Scientist: The surface in question is a mostly helical face of the target. Leucine, isoleucine, alanine and methionine make it greasy, and lysines, an arginine, histidines and a glutamate give it charge and polarity. The binder is a small protein that lays two helices across it.
Target, the MPN domain of UPF0758 protein SP_1088 from Streptococcus pneumoniae: SILSSQKLAKKMQQELGDKKQEHLVALYLNTQNQIIHQQTIFIGSVTRSIAEPREILHYAIKHMATSLILVHNHPSGAVAPSQNDDHVTKLVKEACELMGIVLLDHLIVSHSNYFSYREKTDL
Starting binder: DEEYTEEELDRMFDEVMREFQPHYNAREARLASGTATEASEIEDPAFKEKMKKKLAIIQRNMAKLLQ

Co-folded model of the target and the binder:
Amino acid sequence: SILSSQKLAKKMQQELGDKKQEHLVALYLNTQNQIIHQQTIFIGSVTRSIAEPREILHYAIKHMATSLILVHNHPSGAVAPSQNDDHVTKLVKEACELMGIVLLDHLIVSHSNYFSYREKTDL
Amino acid sequence: DEEYTEEELDRMFDEVMREFQPHYNAREARLASGTATEASEIEDPAFKEKMKKKLAIIQRNMAKLLQ
């Protein structure tokens, strides 16, 4: 629900919002929208490949997830998506579609704010 | 009755993704260059169906293994 999305964003801000490096995290959910696994996928600068759809979706298979949410932080504090963020989001969405899995959202968080692809784009 | 090990399923998944990612990247490059203006102009339904079939086998068998 919308309330659950707001709680998730707040939780992830508390976990990631003060990190000095980017952390890309995947949350894997079951058919009841319960989080069954949280996995840190990548820690590091944007100039390296920061997303491996292979790794993200490998965990989805292992945990038999039916949907997933991507989360990462911007240490700068700005939450607007980068071109790399858009690329990762679209690639993972398409890979999910091939597998019958739903990418529910991609959240970008900072200490004080967040951006949701579901809220702000046609995800 | 086919039996797959987890290692075999992992390898199969890696192979599917190695095939999918270059195909996706090539499509995005064509869109960015203006060779095509819409994804529908460069979609390859046969490729997508092949990937879906391979992934379905992997997903079904991993579910059997982990249950």
How does the starting binder sit there?

Colleague: Helix 1 does much of the covering. Its Phe13 lies among the target's Arg54, Leu57, His58, Ile61 and Met99, and its Phe20 meets the target's Leu91, Ala95 and Leu98. Around them, the binder's Glu6 and Asp10 pair with the target's Lys62, Asp14 with Arg54, and Arg27 with Glu94. Helix 2 adds Leu55 and Gln59 near the target's Met99. The structures and the binding effects alike are computed: presumably sensible guesses from a structure prediction model, with nothing measured.

Scientist: Trial 1 makes two substitutions in helix 1, Q21R and Y24F. How does the pair fare?

Colleague: It is predicted to bind better than the starting design, so it becomes the parent. Gln21 has only marginal contact with the target's Glu52 and Pro53. Arg21 forms a salt bridge with Glu52, hydrogen-bonds to the backbone of Arg48 and touches Leu91. Phe24 keeps Tyr24's neighbors, His87, Leu91 and Glu94, and adds Lys90. The new charge pairing may help, but the two changes aren't separated.

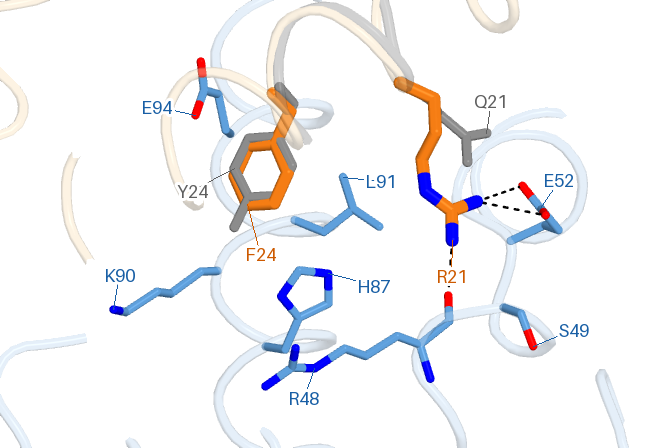
Close-up of Q21R and Y24F, with old side chains in gray, new ones in orange and the target's Arg48, Ser49, Glu52, His87, Lys90, Leu91 and Glu94 in blue. These views use one predicted model apiece and draw its polar contacts as dashes; the description keeps to bonds found in a majority of the models.

Scientist: Trial 2 stays in helix 1 with D14E and F20I. What happens to the binding?

Colleague: Predicted affinity falls, and the parent stays. Glu14 keeps the salt bridge to the target's Arg54. Phe20 lies against the target's Leu91, Glu94, Ala95 and Leu98, whereas Ile20 only grazes Leu98. The smaller, non-aromatic side chain probably covers less of this greasy patch, though the binder also shifts and D14E comes along, so the blame can't be assigned.

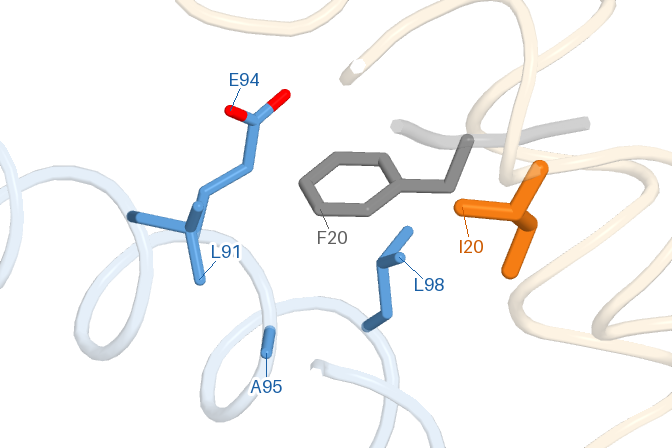
Close-up of F20I beside the target's Leu91, Glu94, Ala95 and Leu98.

Scientist: Trial 3 combines R21S in helix 1, Q59Y in helix 2 and Q67I in the loop at the binder's end. Does the parent hold?

Colleague: It does; the triple variant is expected to be a much weaker binder. Ser21 loses the salt bridge to the target's Glu52 and the hydrogen bond to the backbone of Arg48. Tyr59 gives up Gln59's contact and hydrogen bond at Met99, turning instead to Ile61 and Met64 and hydrogen-bonding to the backbone of Met64 and Ala65. Residue 67 has no steady contact either way. Losing a charged partner for Glu52 may contribute, but no single change can be blamed.

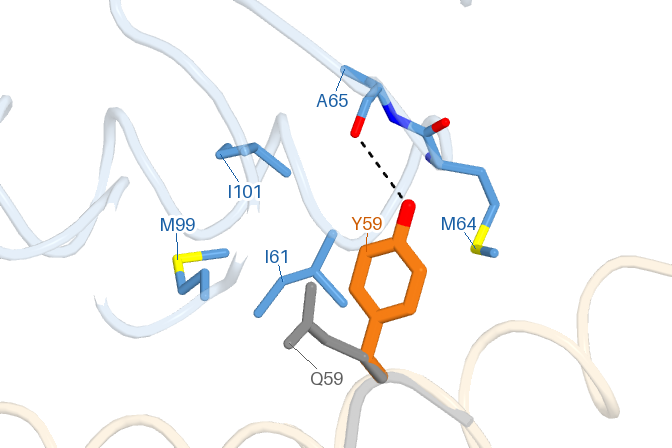
Close-up of Q59Y near the target's Ile61, Met64, Ala65, Met99 and Ile101.

Scientist: Trial 4 brings F13Q and R21T in helix 1 together with M62Q in helix 2. How is that received?

Colleague: It is predicted to be severely damaging, and the parent is kept. Phe13 sits among the target's Arg54, Leu57, His58, Ile61 and Met99; Arg21 pairs with Glu52; Met62 covers Ile61 and Lys62. The model doesn't settle on a reliable placement for the variant, so its new contacts can't be read. Putting polar glutamine in place of two greasy side chains plausibly hurts, but the three changes remain entangled.

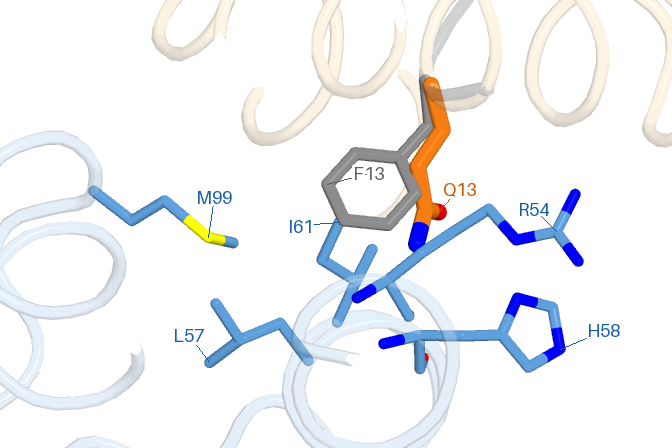
Close-up of F13Q, with the variant laid onto the earlier design's pose and the target's Arg54, Leu57, His58, Ile61 and Met99 shown.

Scientist: Trial 5 is a lone substitution in helix 1, R27L. Can leucine serve there?

Colleague: Not according to the model: the interaction gets much weaker, and the parent remains. Arg27 forms a salt bridge with the target's Glu94. Leu27 touches Glu94 and Leu91 but has no charge to offer, which is the likely cost. The binder also shifts, and its Phe20 loses contact with Leu91. Since nothing else is changed, the large drop belongs to this substitution.

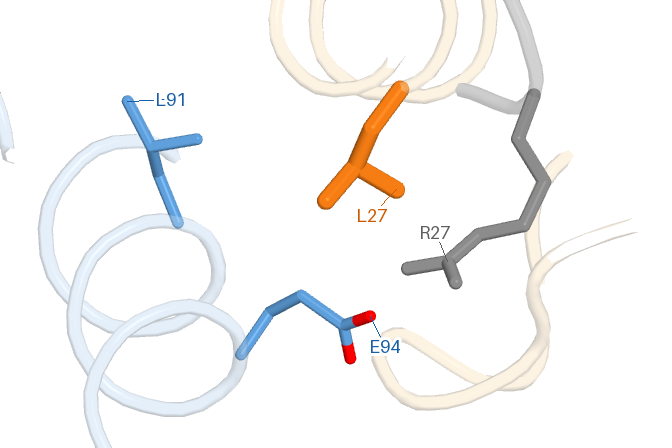
Close-up of R27L with the target's Leu91 and Glu94.

Scientist: Trial 6 reverses a charge in helix 2 with K48D. What does that do?

Colleague: This one is predicted to be advantageous, and the design with Asp48 is the new parent. Lys48 and Asp48 both rest against the target's Leu98. Elsewhere, the binder's Gln67 gains contact with the target's Met64, while Glu6 touches Lys62 less closely but keeps its salt bridge. The gain comes from a single change, yet these contacts don't explain it.

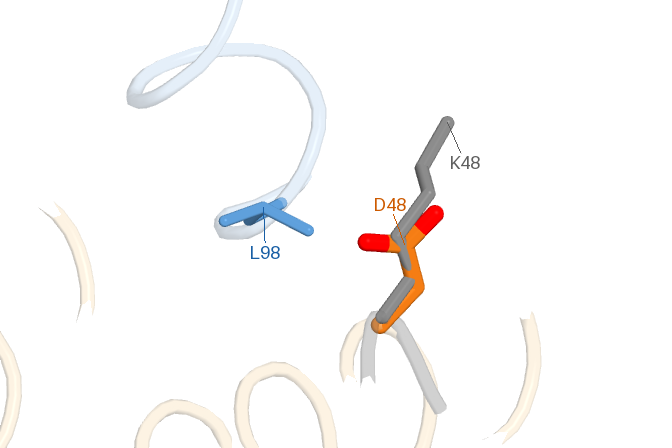
Close-up of K48D at the target's Leu98.

Scientist: Trial 7 changes two helix 1 positions, with E6Q and F13L. Is a leucine enough at 13?

Colleague: The pair is expected to be a far weaker binder, so the parent stands. Gln6 loses Glu6's salt bridge to the target's Lys62 and makes no steady contact. Leu13 keeps His58 and Ile61 but gives up Arg54, Leu57 and Met99. A neutral side chain at 6 and a smaller one at 13 could both cost binding; the trial can't say how much each matters.

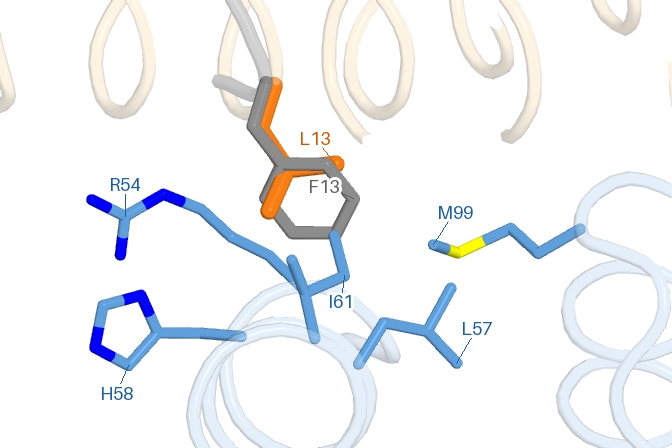
Close-up of F13L among the target's Arg54, Leu57, His58, Ile61 and Met99.

Scientist: Trial 8 places E28F in helix 1 alongside D48F and M51I in helix 2. Do the extra greasy side chains pay off?

Colleague: No, predicted affinity falls sharply and the parent is unchanged. Glu28 pairs with the target's Lys90, although it also lies near the like-charged Glu94. Phe28 turns to His87 and Leu91. Phe48 and Ile51 have only slight contact with Leu98, which Asp48 and Met51 both cover in the parent. Losing the charge that answers Lys90 may be part of the problem, but the binder shifts and three changes overlap.

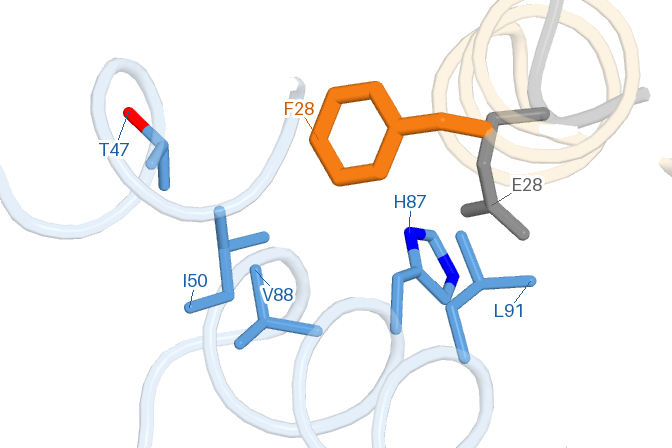
Close-up of E28F, with the old binder laid onto the new pose and the target's Thr47, Ile50, His87, Val88 and Leu91 shown.

Scientist: Trial 9 puts a charge into helix 2 with A46E. Does it register?

Colleague: Barely. A46E is predicted to be tolerated, with binding about level, and the parent is retained. Neither Ala46 nor Glu46 has steady contact with the target, which fits the small effect. The one recorded difference is at the binder's end, where Gln67 no longer touches the target's Met64.

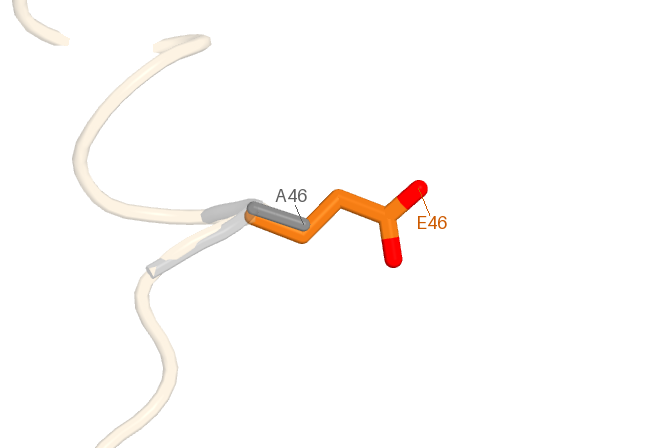
Close-up of A46E, with no target residue near enough to be drawn.

Scientist: Trial 10 pairs F24Y in helix 1, returning to the original tyrosine, with Q59M in helix 2. Which way does it go?

Colleague: Neither way: predicted binding is about the same, and the parent stays. Tyr24 keeps the target's Leu91 and Glu94 but loses His87 and Lys90. Met59 gives up Gln59's hydrogen bond to the backbone of Met99, yet it touches Met99, Ile61 and Ile101. Greasy contact may make up for the lost polar one, though a gain and a loss could also be cancelling out.

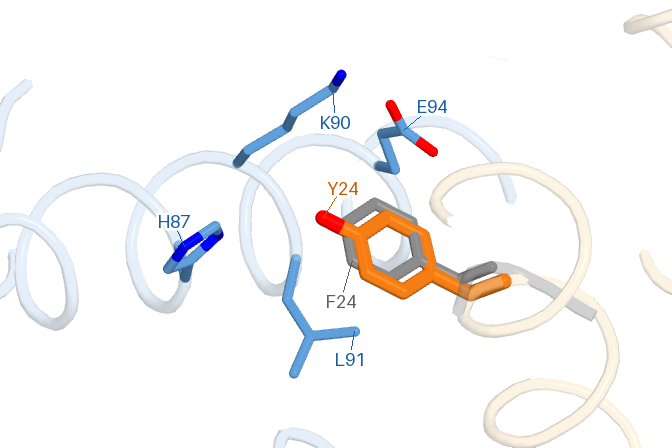
Close-up of F24Y near the target's His87, Lys90, Leu91 and Glu94.

Scientist: Trial 11 joins Q59S in helix 2 to Q67M in the end loop. What is the verdict?

Colleague: The modelled interaction gets much weaker, leaving the parent in place. Gln59 touches the target's Met99 and hydrogen-bonds to its backbone, while Gln67 touches Met64. The variant's placement is too uncertain for its contacts to be trusted. Serine is shorter than glutamine and may not reach as well, but Q67M could also share the blame.

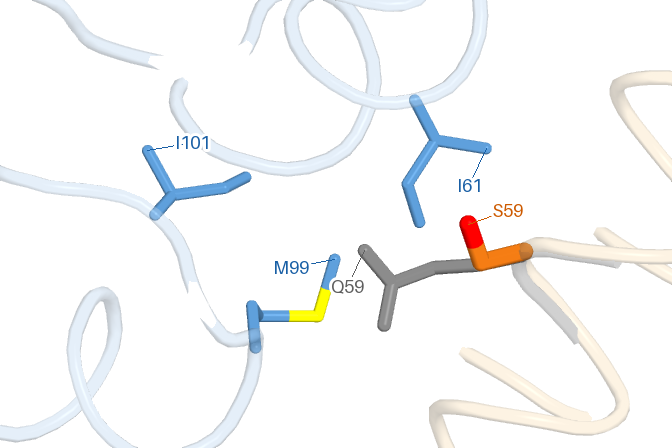
Close-up of Q59S near the target's Ile61, Met99 and Ile101.

Scientist: Trial 12 has F20G in helix 1 and Q67N in the end loop. How does the parent compare?

Colleague: The parent is well ahead, as this variant is predicted to bind far worse. Phe20 covers the target's Leu91, Glu94, Ala95 and Leu98, and glycine has no side chain to do so. That is the likelier source of the loss, although Q67N is present too. Again the model gives no dependable placement from which to read new contacts.

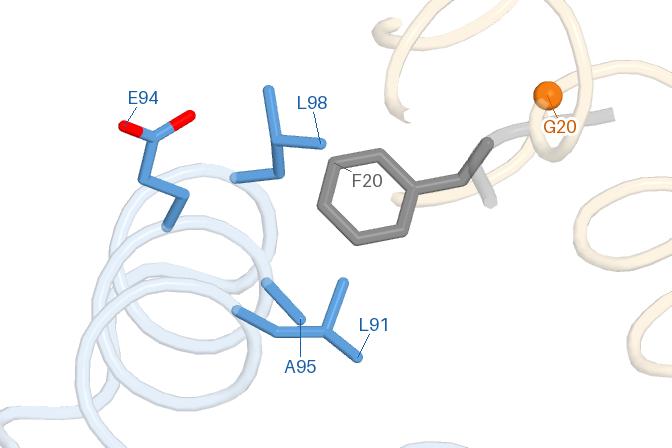
Close-up of F20G, with the variant laid onto the earlier design's pose and the target's Leu91, Glu94, Ala95 and Leu98 shown.

Scientist: Trial 13 removes a charge from the loop between the helices, with E43A. Does the target notice?

Colleague: Hardly. Predicted affinity stays about level, so the parent isn't replaced. Glu43 and Ala43 both lack steady contact with the target, consistent with a position that has little direct role in binding.

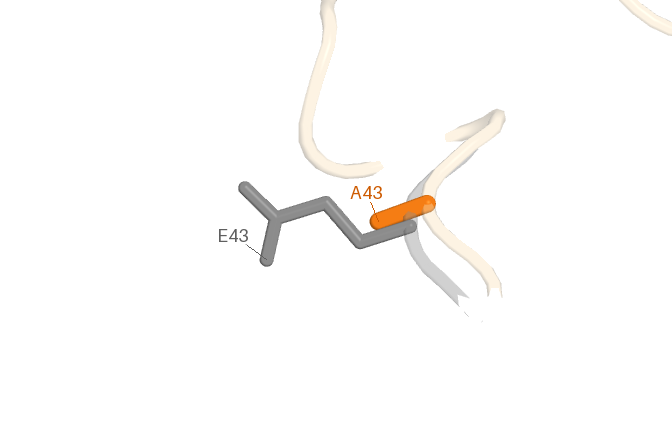
Close-up of E43A, with no target residue near enough to be drawn.

Scientist: Trial 14 enlarges three side chains: F13Y and F20W in helix 1, and A63F in helix 2. Is there room?

Colleague: Apparently so: the trio is predicted to be tolerated, about equal to the parent, which is kept. Tyr13 holds all of Phe13's contacts and adds hydrogen bonds to the backbone of the target's Arg54 and His58. Trp20 keeps Phe20's neighbors, and Phe63 still touches Met64. Staying aromatic at 13 and 20 probably preserves the greasy contact, though opposing effects could be hidden in the total.

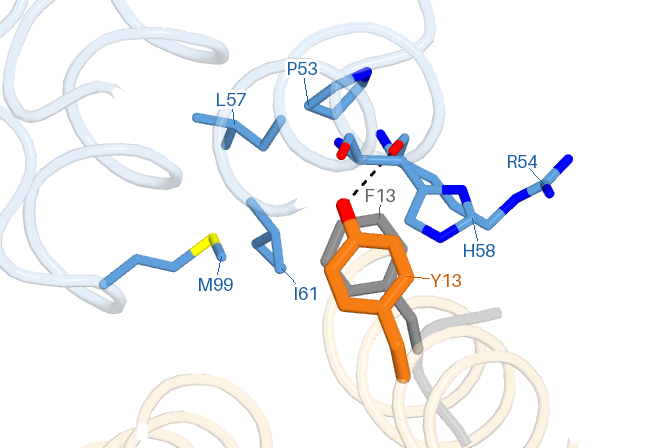
Close-up of F13Y among the target's Pro53, Arg54, Leu57, His58, Ile61 and Met99.

Scientist: Trial 15 is a modest-looking swap in helix 2, M51L. Is it equally modest in effect?

Colleague: No, it is predicted to be strongly damaging on its own, and the parent remains. Met51 touches the target's Leu98, while Leu51 has no steady contact. The binder's Gln59 and Gln67 also lose contact with Met99 and Met64. Both side chains are greasy, so these modest losses don't fully explain so large a drop.

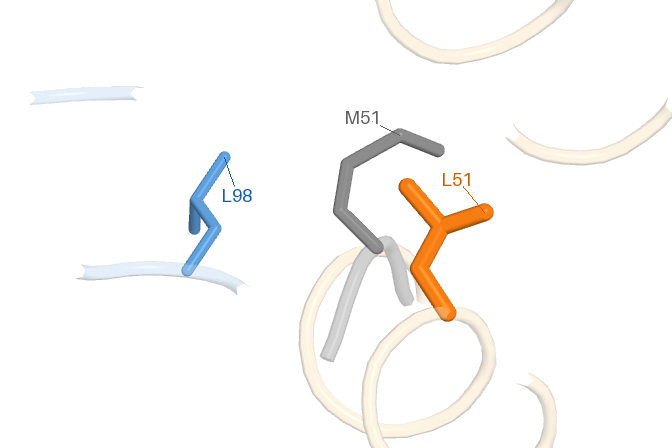
Close-up of M51L by the target's Leu98.

Scientist: Trial 16 combines P22A in helix 1 with L55F and I57T in helix 2. Where does that leave the design?

Colleague: It is expected to be a stronger binder than the parent and takes its place. Phe55 covers the same target residues as Leu55, Leu98 and Met99, and its larger aromatic side chain may fill that area better. Positions 22 and 57 have no steady contact before or after, and the three effects aren't separated. Met51 loses Leu98 here as well, so that loss alone can't account for M51L.

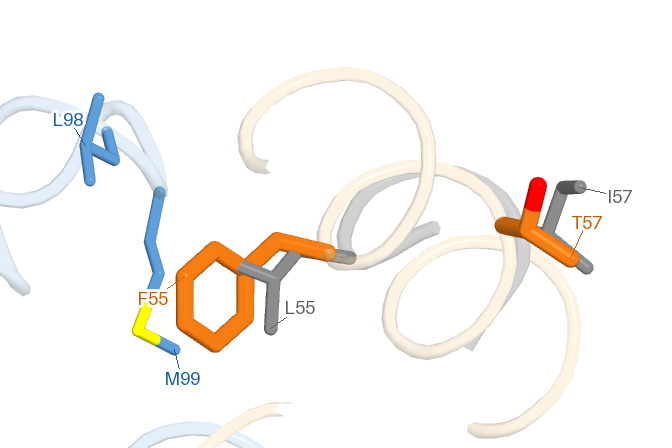
Close-up of L55F and I57T, with the target's Leu98 and Met99.

Scientist: Which design stands as the overall best, and how does it compare with the start?

Colleague: The design from trial 16 does. It carries Q21R, P22A, Y24F, K48D, L55F and I57T, and is predicted to bind far better than the starting binder.
Final binder: DEEYTEEELDRMFDEVMREFRAHFNAREARLASGTATEASEIEDPAFDEKMKKKFATIQRNMAKLLQ

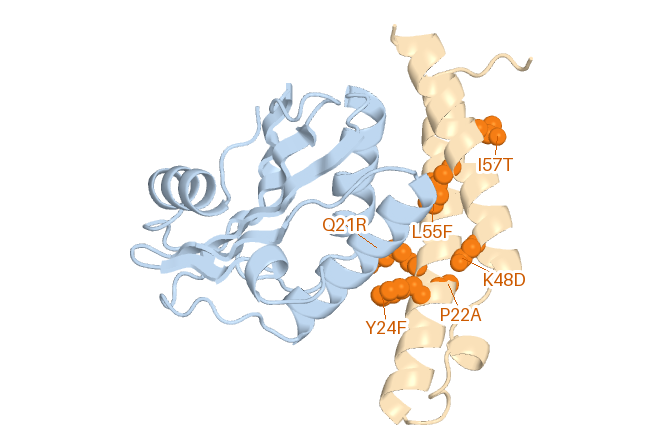
The whole final complex, target in pale blue and binder in pale orange, with the side chains that differ from the start as orange spheres.

Scientist: What, then, does this target want from a binder?

Colleague: The predictions favor large aromatic side chains at binder positions 13 and 20, over the target's Leu57, Ile61, Leu91 and Leu98. Smaller or polar replacements there appear only in losing combinations, whereas Tyr13 and Trp20 together hold level. Position 24 accepts phenylalanine or tyrosine, and phenylalanine at 55 belongs to a winning combination.

Charge should answer charge. Arg27 opposite the target's Glu94 has the clearest support, because R27L alone is costly. Acids at 6, 10 and 14 suit Lys62 and Arg54, and Glu28 suits Lys90, but those positions are either untested or changed only in company. Arg21 is favored on similarly mixed evidence.

In helix 2, the predictions favor Asp48 over lysine and Met51 over leucine, each from a single substitution that the contacts don't explain. Position 59 seems to accept glutamine or methionine, while serine and tyrosine there appear only in heavily losing combinations. Positions 43 and 46, away from the target, look freer to vary.

What to avoid, then, is shrinking the aromatic side chains over the greasy patch, trading Arg27 for a greasy residue, or assuming that a similar-looking swap such as M51L is harmless.